Side-chain replacements in an antibody Fv against 8-oxo-dGTP diphosphatase

The target is a bacterial 8-oxo-dGTP diphosphatase, an enzyme that hydrolyses an oxidized nucleotide before it can be incorporated into DNA.

Target sequence: MKHVTVAAAILIKDGKVFSAQRKDFGEMAKRWEFPGGKLEEGESGEAAIVREIKEELDTDIRVIKYLSTVEYQYKTFSITMSGYLCEILAGDLVLSEHLCAKWLGKDELYSVPWADADIPLVQAIEGMLV

Starting Fv: VH: QVQLQESGPGLVKPSETLSLTCTVSGFFSKKKDKHWVRQAPGKGLEWLGVIQPSGTASYNTPFTSRLTISVDTSKNQFSLKLSSVTAADTAVYYCARGTETLLVHWGQGTLVTVSS VL: EIVLTQSPDFQSVTPKEKVTITCRASQSVSDELHWYQQKPDQSPKLLIKHTEYSFSGIPSRFSGSGSGTDFTLTINSLEAEDAATYYCQQGKELPLTFGQGTKLEIK

In silico complex, binder last:
Amino acid sequence: MKHVTVAAAILIKDGKVFSAQRKDFGEMAKRWEFPGGKLEEGESGEAAIVREIKEELDTDIRVIKYLSTVEYQYKTFSITMSGYLCEILAGDLVLSEHLCAKWLGKDELYSVPWADADIPLVQAIEGMLV
Amino acid sequence: QVQLQESGPGLVKPSETLSLTCTVSGFFSKKKDKHWVRQAPGKGLEWLGVIQPSGTASYNTPFTSRLTISVDTSKNQFSLKLSSVTAADTAVYYCARGTETLLVHWGQGTLVTVSS
Amino acid sequence: EIVLTQSPDFQSVTPKEKVTITCRASQSVSDELHWYQQKPDQSPKLLIKHTEYSFSGIPSRFSGSGSGTDFTLTINSLEAEDAATYYCQQGKELPLTFGQGTKLEIK
């Protein structure tokens, strides 16, 4: 059974959280997620998320704080995902790998089909939204 | 604000090697795929090849024996070498960056003329 | 390799009209069909990715549809700045291939 260790960036702006839709491929096809990626060897979660957002979304971020870590078992793999509250320093969140994205307010938060592993993080931050 | 810019000689003699460099200003991502595309005057777009983050390159079939794509991360550059050129290789050459199969950011293009 | 055939090759159009450009693949490309706009003397720009998803900053009058082998780019209410050549590109397999292009000119 394959296991991945990832970091996820939770970006909140004007009371809305950023969510991006995955490509139509694999078990997670078209699911919505906080952007992020796998940790490299010896890399902290904080360093990983700054690097991943810069590389995938052409955006510079700063980590505000660690939120929590989710353990989840999908059918084809298991995941350990650490969520970080982040702020945008520069960049326009340019999508290369994702189909599309939304800034979700409180009333819209569950209007998208979130990836299952992301749900605990979504719940943890919903009180920060308007 | 990522920008790509092609550079290199605009005139190349037949049988010689065409050599171009794409310089990335702003963030140079090691994880994005880097492509070369060309367009003969008045013609459509022709994909030449891609180099993946792993360093693995894939080339369009007609170019497999003549084309080399490489990356120099220390200079924020990736390059194209096309050997044994003929007049048929006269084109505007574009560098591009994105996924393995999607070209998101494009350079401005540079015309290369193959002539004696 | 997968051949993409666009139709029409050329169209002279009036502003505010609806324009439809088609792209047919020689075999299924699933939803891996992308559209680019190239204005005169400019580099191509990504318009629509994965059949129907607009790239950032693309006007809402541009839309894409289709699946498998038959795809359409639609421009609702053409504007003068839309005069350009449009290319489809398949991302299903290497080598990547483009359609031959569709040139739109303003009457």

The site combines an acidic stretch, including Glu52, Glu55 and Asp58, with a loop and strand running from Val94 to Cys100. Antibody residues are prefixed HC (heavy chain) or LC (light chain) and numbered sequentially along each chain; unprefixed residues belong to the target. All structures and binding effects described here are computed, not measured. Each mutant is built from and compared with the incumbent, the best design so far.

1. HC Lys30→Arg alters a CDR-H1 residue that has no steady contact with the target. Predicted binding is improved, and the mutant becomes the incumbent. The arginine forms salt bridges with Glu40 and Glu55, while HC Phe27 gains a contact with Gly91. Pairing the broad guanidinium group with these carboxylates probably outweighs its proximity to the positive Arg51.

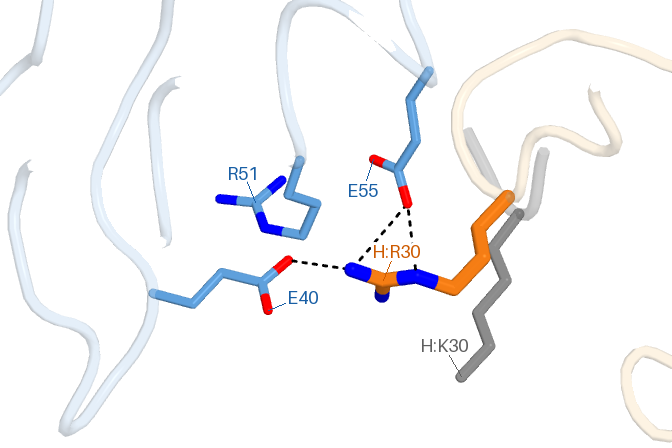
HC Lys30→Arg beside Glu40, Arg51 and Glu55, with the old side chain gray, the new one orange and target residues blue. Throughout, dashed lines are the polar contacts of just the one model drawn; the discussion ignores those that don't recur across predictions.

2. HC Phe27→Thr, HC Ser29→Arg, HC Arg30→Trp and LC Asp31→Tyr are made together. The phenylalanine lies against Lys54, Asp58, Thr59, Asp60 and Gly91, and the serine hydrogen-bonds to the Glu55 backbone. The arginine pairs with Glu40 and Glu55, and the aspartate sits near the like-charged Asp24. This mutant scores far below the incumbent and cannot be placed reliably on the target. Lost aromatic packing and charge pairing may both contribute.

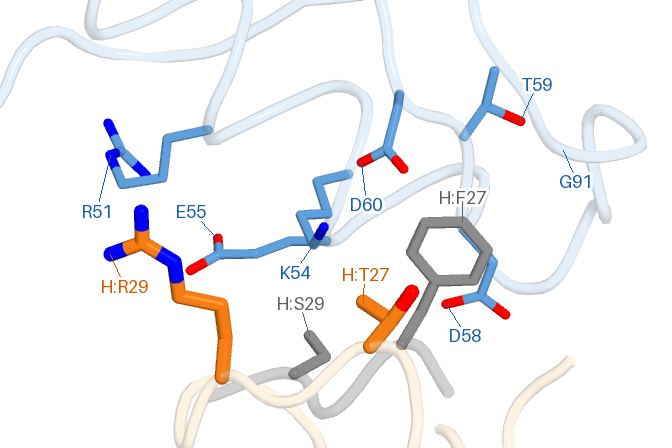
HC Phe27→Thr and HC Ser29→Arg, with Lys54, Glu55, Asp58 and neighbouring target residues.

3. HC Lys31→His and HC Lys32→Arg change the salt-bridge partners of Glu52 and Asp58, respectively. With them, HC Thr99→Trp changes a contact with Ser96, and LC Lys49→Val replaces a residue that touches Leu99 and hydrogen-bonds to the Leu95 and His98 backbone. The predicted effect is strongly negative, and no dependable complex emerges. Valine cannot supply those hydrogen bonds and tryptophan may crowd Ser96, although neither effect is isolated.

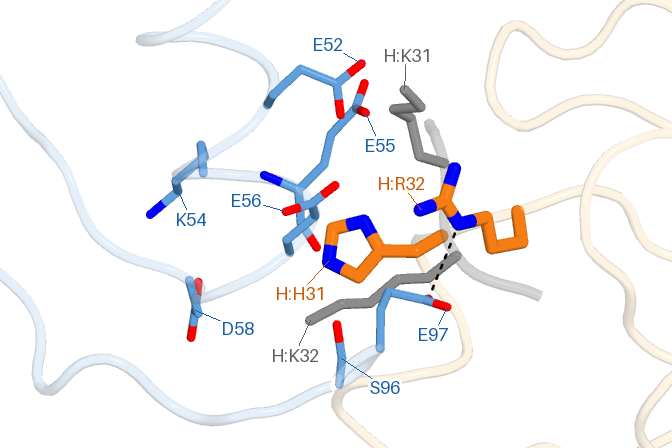
HC Lys31→His and HC Lys32→Arg near Glu52, Glu55, Glu56 and Asp58.

4. HC Phe27→Tyr, HC Arg97→His, HC Val104→Ile and LC Phe55→Pro affect, in order, the packing around Thr59, a salt bridge to Asp58, and contacts with Ser96 and Val94. The mutant is expected to be a much weaker binder. The tyrosine rests on Lys54 and Glu55, hydrogen-bonding to the latter, and the isoleucine still meets Ser96, but the histidine and proline make no steady contact. Hydrogen bonds to the Glu55 and Leu95 backbone also disappear, suggesting a general loosening.

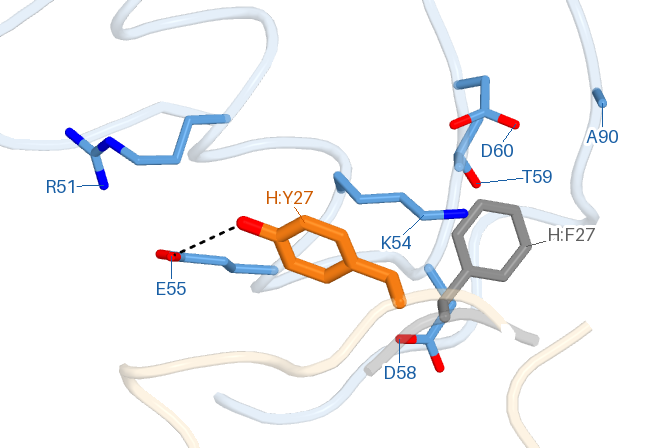
HC Phe27→Tyr among Lys54, Glu55, Asp58, Thr59 and Asp60.

5. HC Phe28→Trp and HC Thr56→Ser replace two residues without steady target contacts. The mutant scores above the incumbent, and both replacements are carried forward. Neither new side chain engages the target, so the contacts do not explain the gain. An effect on loop conformation is possible, but it cannot be assigned to either position.

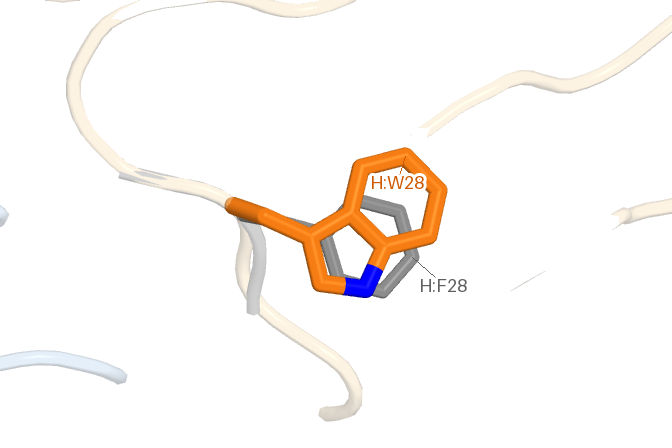
HC Phe28→Trp, with no target residue close enough to draw.

6. HC Ser54→Asp puts a negative charge at a CDR-H2 position that does not engage the target. Predicted binding is essentially unchanged, and the incumbent stays. The aspartate finds no partner either, and is presumably too far from the acidic site to be repelled.

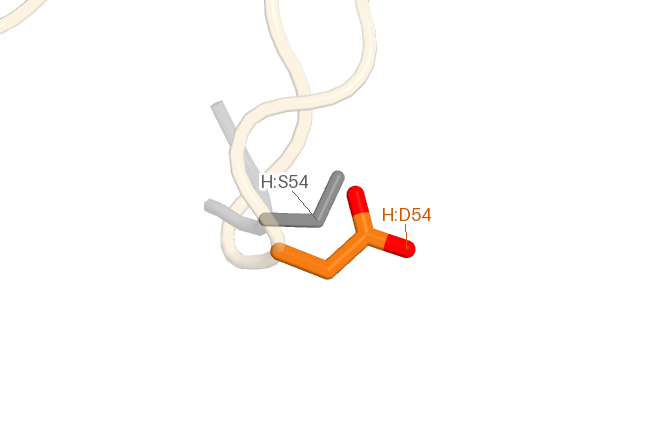
HC Ser54→Asp, with no target residue within drawing range.

7. HC Trp28→Phe and HC Arg30→Lys restore two starting residues, alongside HC Glu100→Lys and HC Thr101→Asn. Of the outgoing residues, only the arginine has steady partners, Glu40 and Glu55. Predicted binding is greatly reduced. HC Lys30 only grazes Glu55, and HC Phe27 exchanges Thr59, Asp60 and Gly91 for Glu55. This fits the preference for arginine seen in the first mutant, though the other replacements may share responsibility.

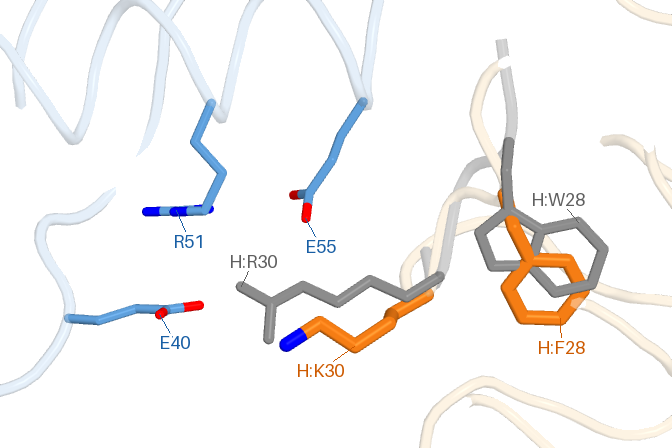
HC Arg30→Lys and HC Trp28→Phe, with Glu40, Arg51 and Glu55.

8. HC Asp33→Pro, HC Ala57→Thr, HC His105→Gln and LC Ser54→Arg are combined. Beforehand only the histidine touches the target, at Val94. The predicted effect is positive, and all four enter the incumbent. The glutamine hydrogen-bonds to Asp58, while the other three make no steady contact. HC Thr99 now reaches Glu97 and HC Lys31 is no longer near Arg51, although LC Phe55 loses its packing against Val94. The new hydrogen bond and a more positive net charge may suit the acidic site, but their contributions are not separated.

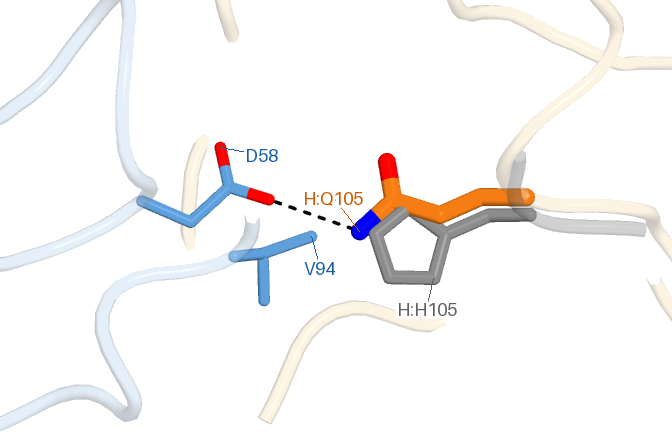
HC His105→Gln, with Asp58 and Val94.

9. HC Gly98→Ser adds a side chain to a CDR-H3 residue that only brushes Ser96. The mutant scores far below the incumbent. The serine makes no steady contact and the Fv shifts: HC Val2 leaves Asp58, HC Phe27 leaves Asp58 and Thr59, and HC Lys31 again approaches Arg51. Glycine probably permits a tight fit or a backbone conformation that serine disturbs.

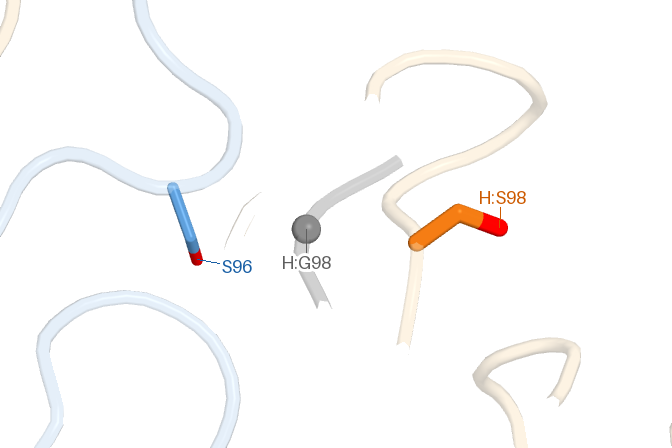
HC Gly98→Ser beside Ser96.

10. HC Phe27→Ser, HC Thr99→Lys, LC Asp31→Phe and LC Tyr53→Glu come together. The outgoing phenylalanine covers the patch around Thr59, now including Ala90, and the threonine meets Ser96 and Glu97. The aspartate lies near Asp24, and the tyrosine rests on Leu99 and Cys100. A much weaker binder is expected, with no credible binding geometry. Stripping an aromatic ring from each chain plausibly outweighs any relief of repulsion at Asp24.

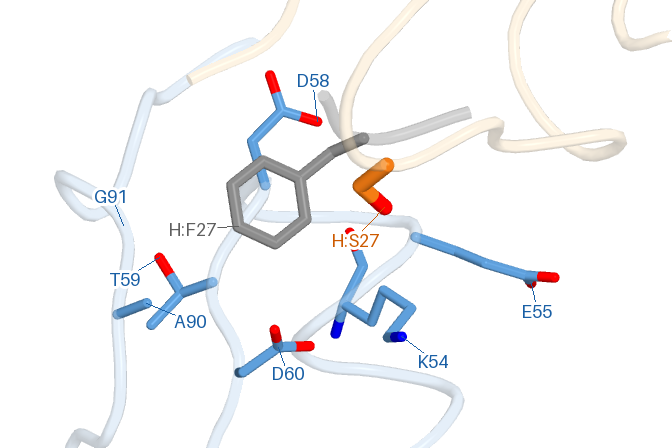
HC Phe27→Ser laid onto the incumbent's pose, with Lys54, Asp58, Thr59, Asp60, Ala90 and Gly91.

11. HC Thr99→Tyr enlarges the residue against Ser96 and Glu97, while LC Lys49→Phe replaces one that touches Leu99 and hydrogen-bonds to the His98 backbone. Predicted binding is sharply reduced, and the position of the Fv becomes uncertain. As in the third mutant, added bulk beside Ser96 accompanies the loss of a hydrogen-bond donor, so either could be the cause.

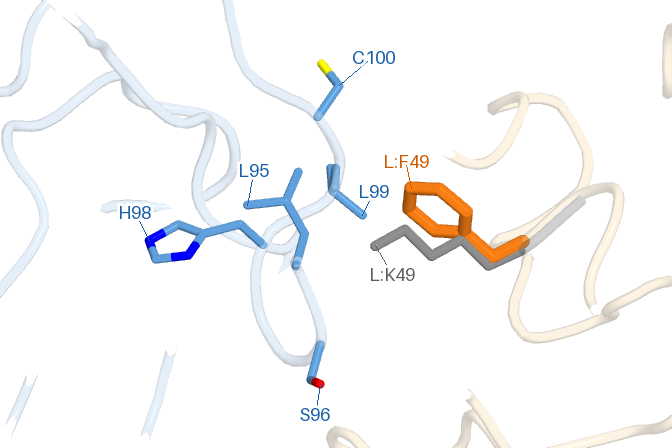
LC Lys49→Phe superimposed on the incumbent's pose, near Leu95, His98 and Leu99.

12. HC Phe27→Asn, HC Lys32→Tyr, LC Lys49→Tyr and LC Phe55→Leu span both chains. The old HC residues provide the packing around Thr59, a contact with Glu56 and a salt bridge to Asp58. The LC lysine engages His98 and Leu99, and the LC phenylalanine skims Val94 and Leu95. The predicted effect is large and negative. No reliable complex is available to inspect, but simultaneous loss of packing and charge pairing is a reasonable explanation.

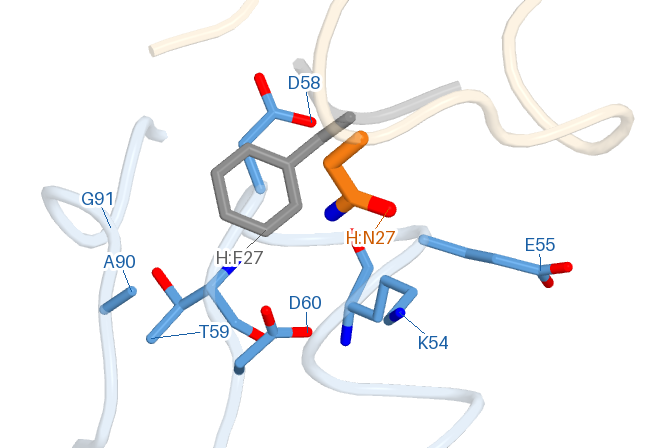
HC Phe27→Asn laid onto the incumbent's pose, among Lys54, Asp58, Thr59, Asp60 and Gly91.

13. LC Tyr53→Met changes only the CDR-L2 residue lying on Leu99 and Cys100. The mutant is expected to bind far more weakly. Methionine reaches the same residues, and the only contact lost is between HC Lys32 and Glu56, so the contacts hardly explain the size of the drop. A flat, rigid ring may cover this strand better than a flexible chain.

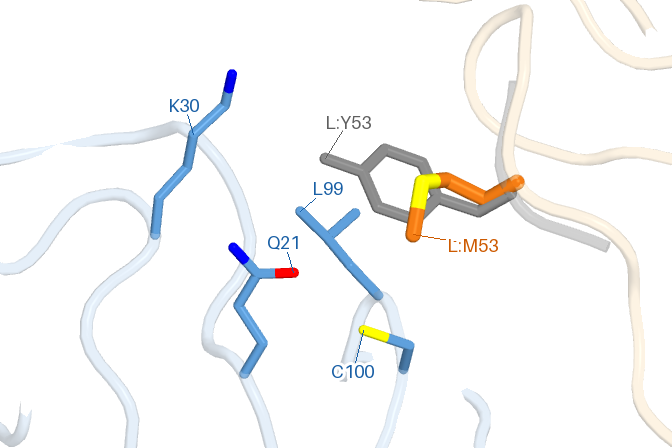
LC Tyr53→Met, with Gln21, Lys30, Leu99 and Cys100 of the target.

14. LC Val29→Ile slightly enlarges a CDR-L1 residue with no steady target contact. The mutant scores about level with the incumbent and is not retained. Isoleucine likewise stays out of the interface, which probably explains why this conservative replacement is tolerated.

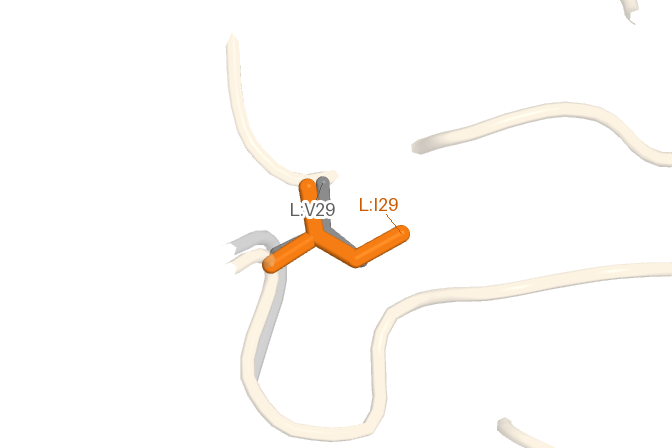
LC Val29→Ile, with no target residue near enough to show.

15. HC Lys32→Glu and HC Arg97→Glu reverse the charges of both salt-bridge partners of Asp58; the lysine also touches Glu56. Predicted binding is greatly reduced, and the Fv has no well-defined placement. Carboxylates at these positions would face an already acidic surface, probably turning attraction into repulsion.

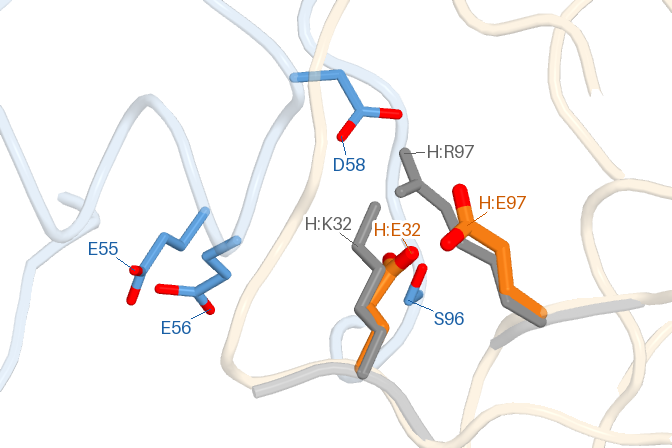
HC Lys32→Glu and HC Arg97→Glu overlaid on the incumbent's pose, with Glu55, Glu56, Asp58 and Ser96.

16. HC Arg97→Tyr replaces a salt-bridge partner of Asp58, and LC Tyr53→Val replaces the ring on Leu99 and Cys100. This mutant scores far below the incumbent and yields no trustworthy complex. Tyrosine lacks the charge to pair with aspartate, and valine may cover too little of the strand, in keeping with the methionine result.

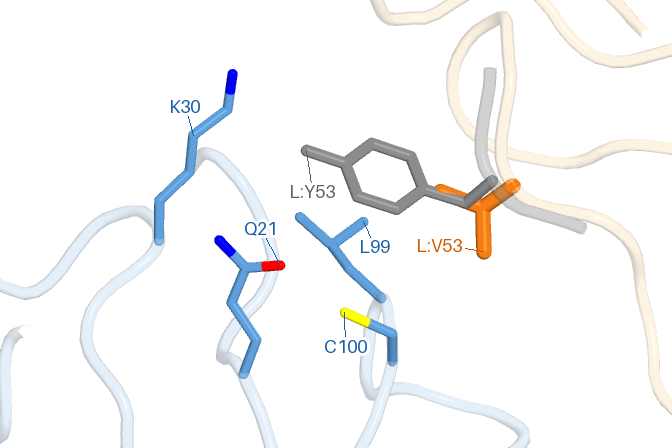
LC Tyr53→Val laid onto the incumbent's pose, with target Gln21, Lys30, Leu99 and Cys100.

The best design overall is the eighth mutant, which has a confidently modelled interface and is expected to be a much stronger binder than the starting Fv. It carries HC Phe28→Trp, HC Lys30→Arg, HC Asp33→Pro, HC Thr56→Ser, HC Ala57→Thr, HC His105→Gln and LC Ser54→Arg.

Final Fv: VH: QVQLQESGPGLVKPSETLSLTCTVSGFWSRKKPKHWVRQAPGKGLEWLGVIQPSGSTSYNTPFTSRLTISVDTSKNQFSLKLSSVTAADTAVYYCARGTETLLVQWGQGTLVTVSS VL: EIVLTQSPDFQSVTPKEKVTITCRASQSVSDELHWYQQKPDQSPKLLIKHTEYRFSGIPSRFSGSGSGTDFTLTINSLEAEDAATYYCQQGKELPLTFGQGTKLEIK

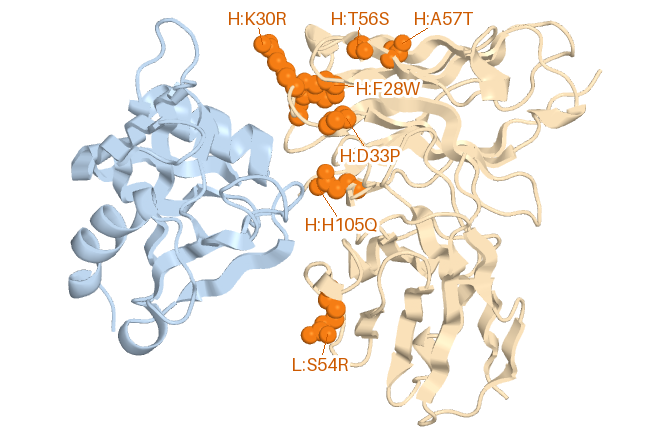
The final complex, with the target pale blue, the Fv pale orange and side chains that differ from the start as orange spheres.

Against the acidic stretch, the predictions favor positive charges and hydrogen-bond donors. HC Lys32, HC Arg97 and HC Gln105 converge on Asp58, HC Lys31 pairs with Glu52, and HC Ser29 bonds to the Glu55 backbone. Arginine is preferred to lysine at HC position 30, although its salt bridges are not among the steady contacts of the final model.

For packing, they favor an aromatic ring on each chain: HC Phe27 on the patch around Thr59 and Gly91, and LC Tyr53 on Leu99 and Cys100. Only the tyrosine is tested alone. Near Ser96 they favor compact residues, most clearly HC Gly98 and more tentatively HC Thr99, with LC Lys49 donating a hydrogen bond to the His98 backbone.

The changes to avoid, on these predictions, are acidic residues facing Asp58, loss of either ring, a side chain at HC position 98, and bulk at HC position 99 combined with loss of LC Lys49.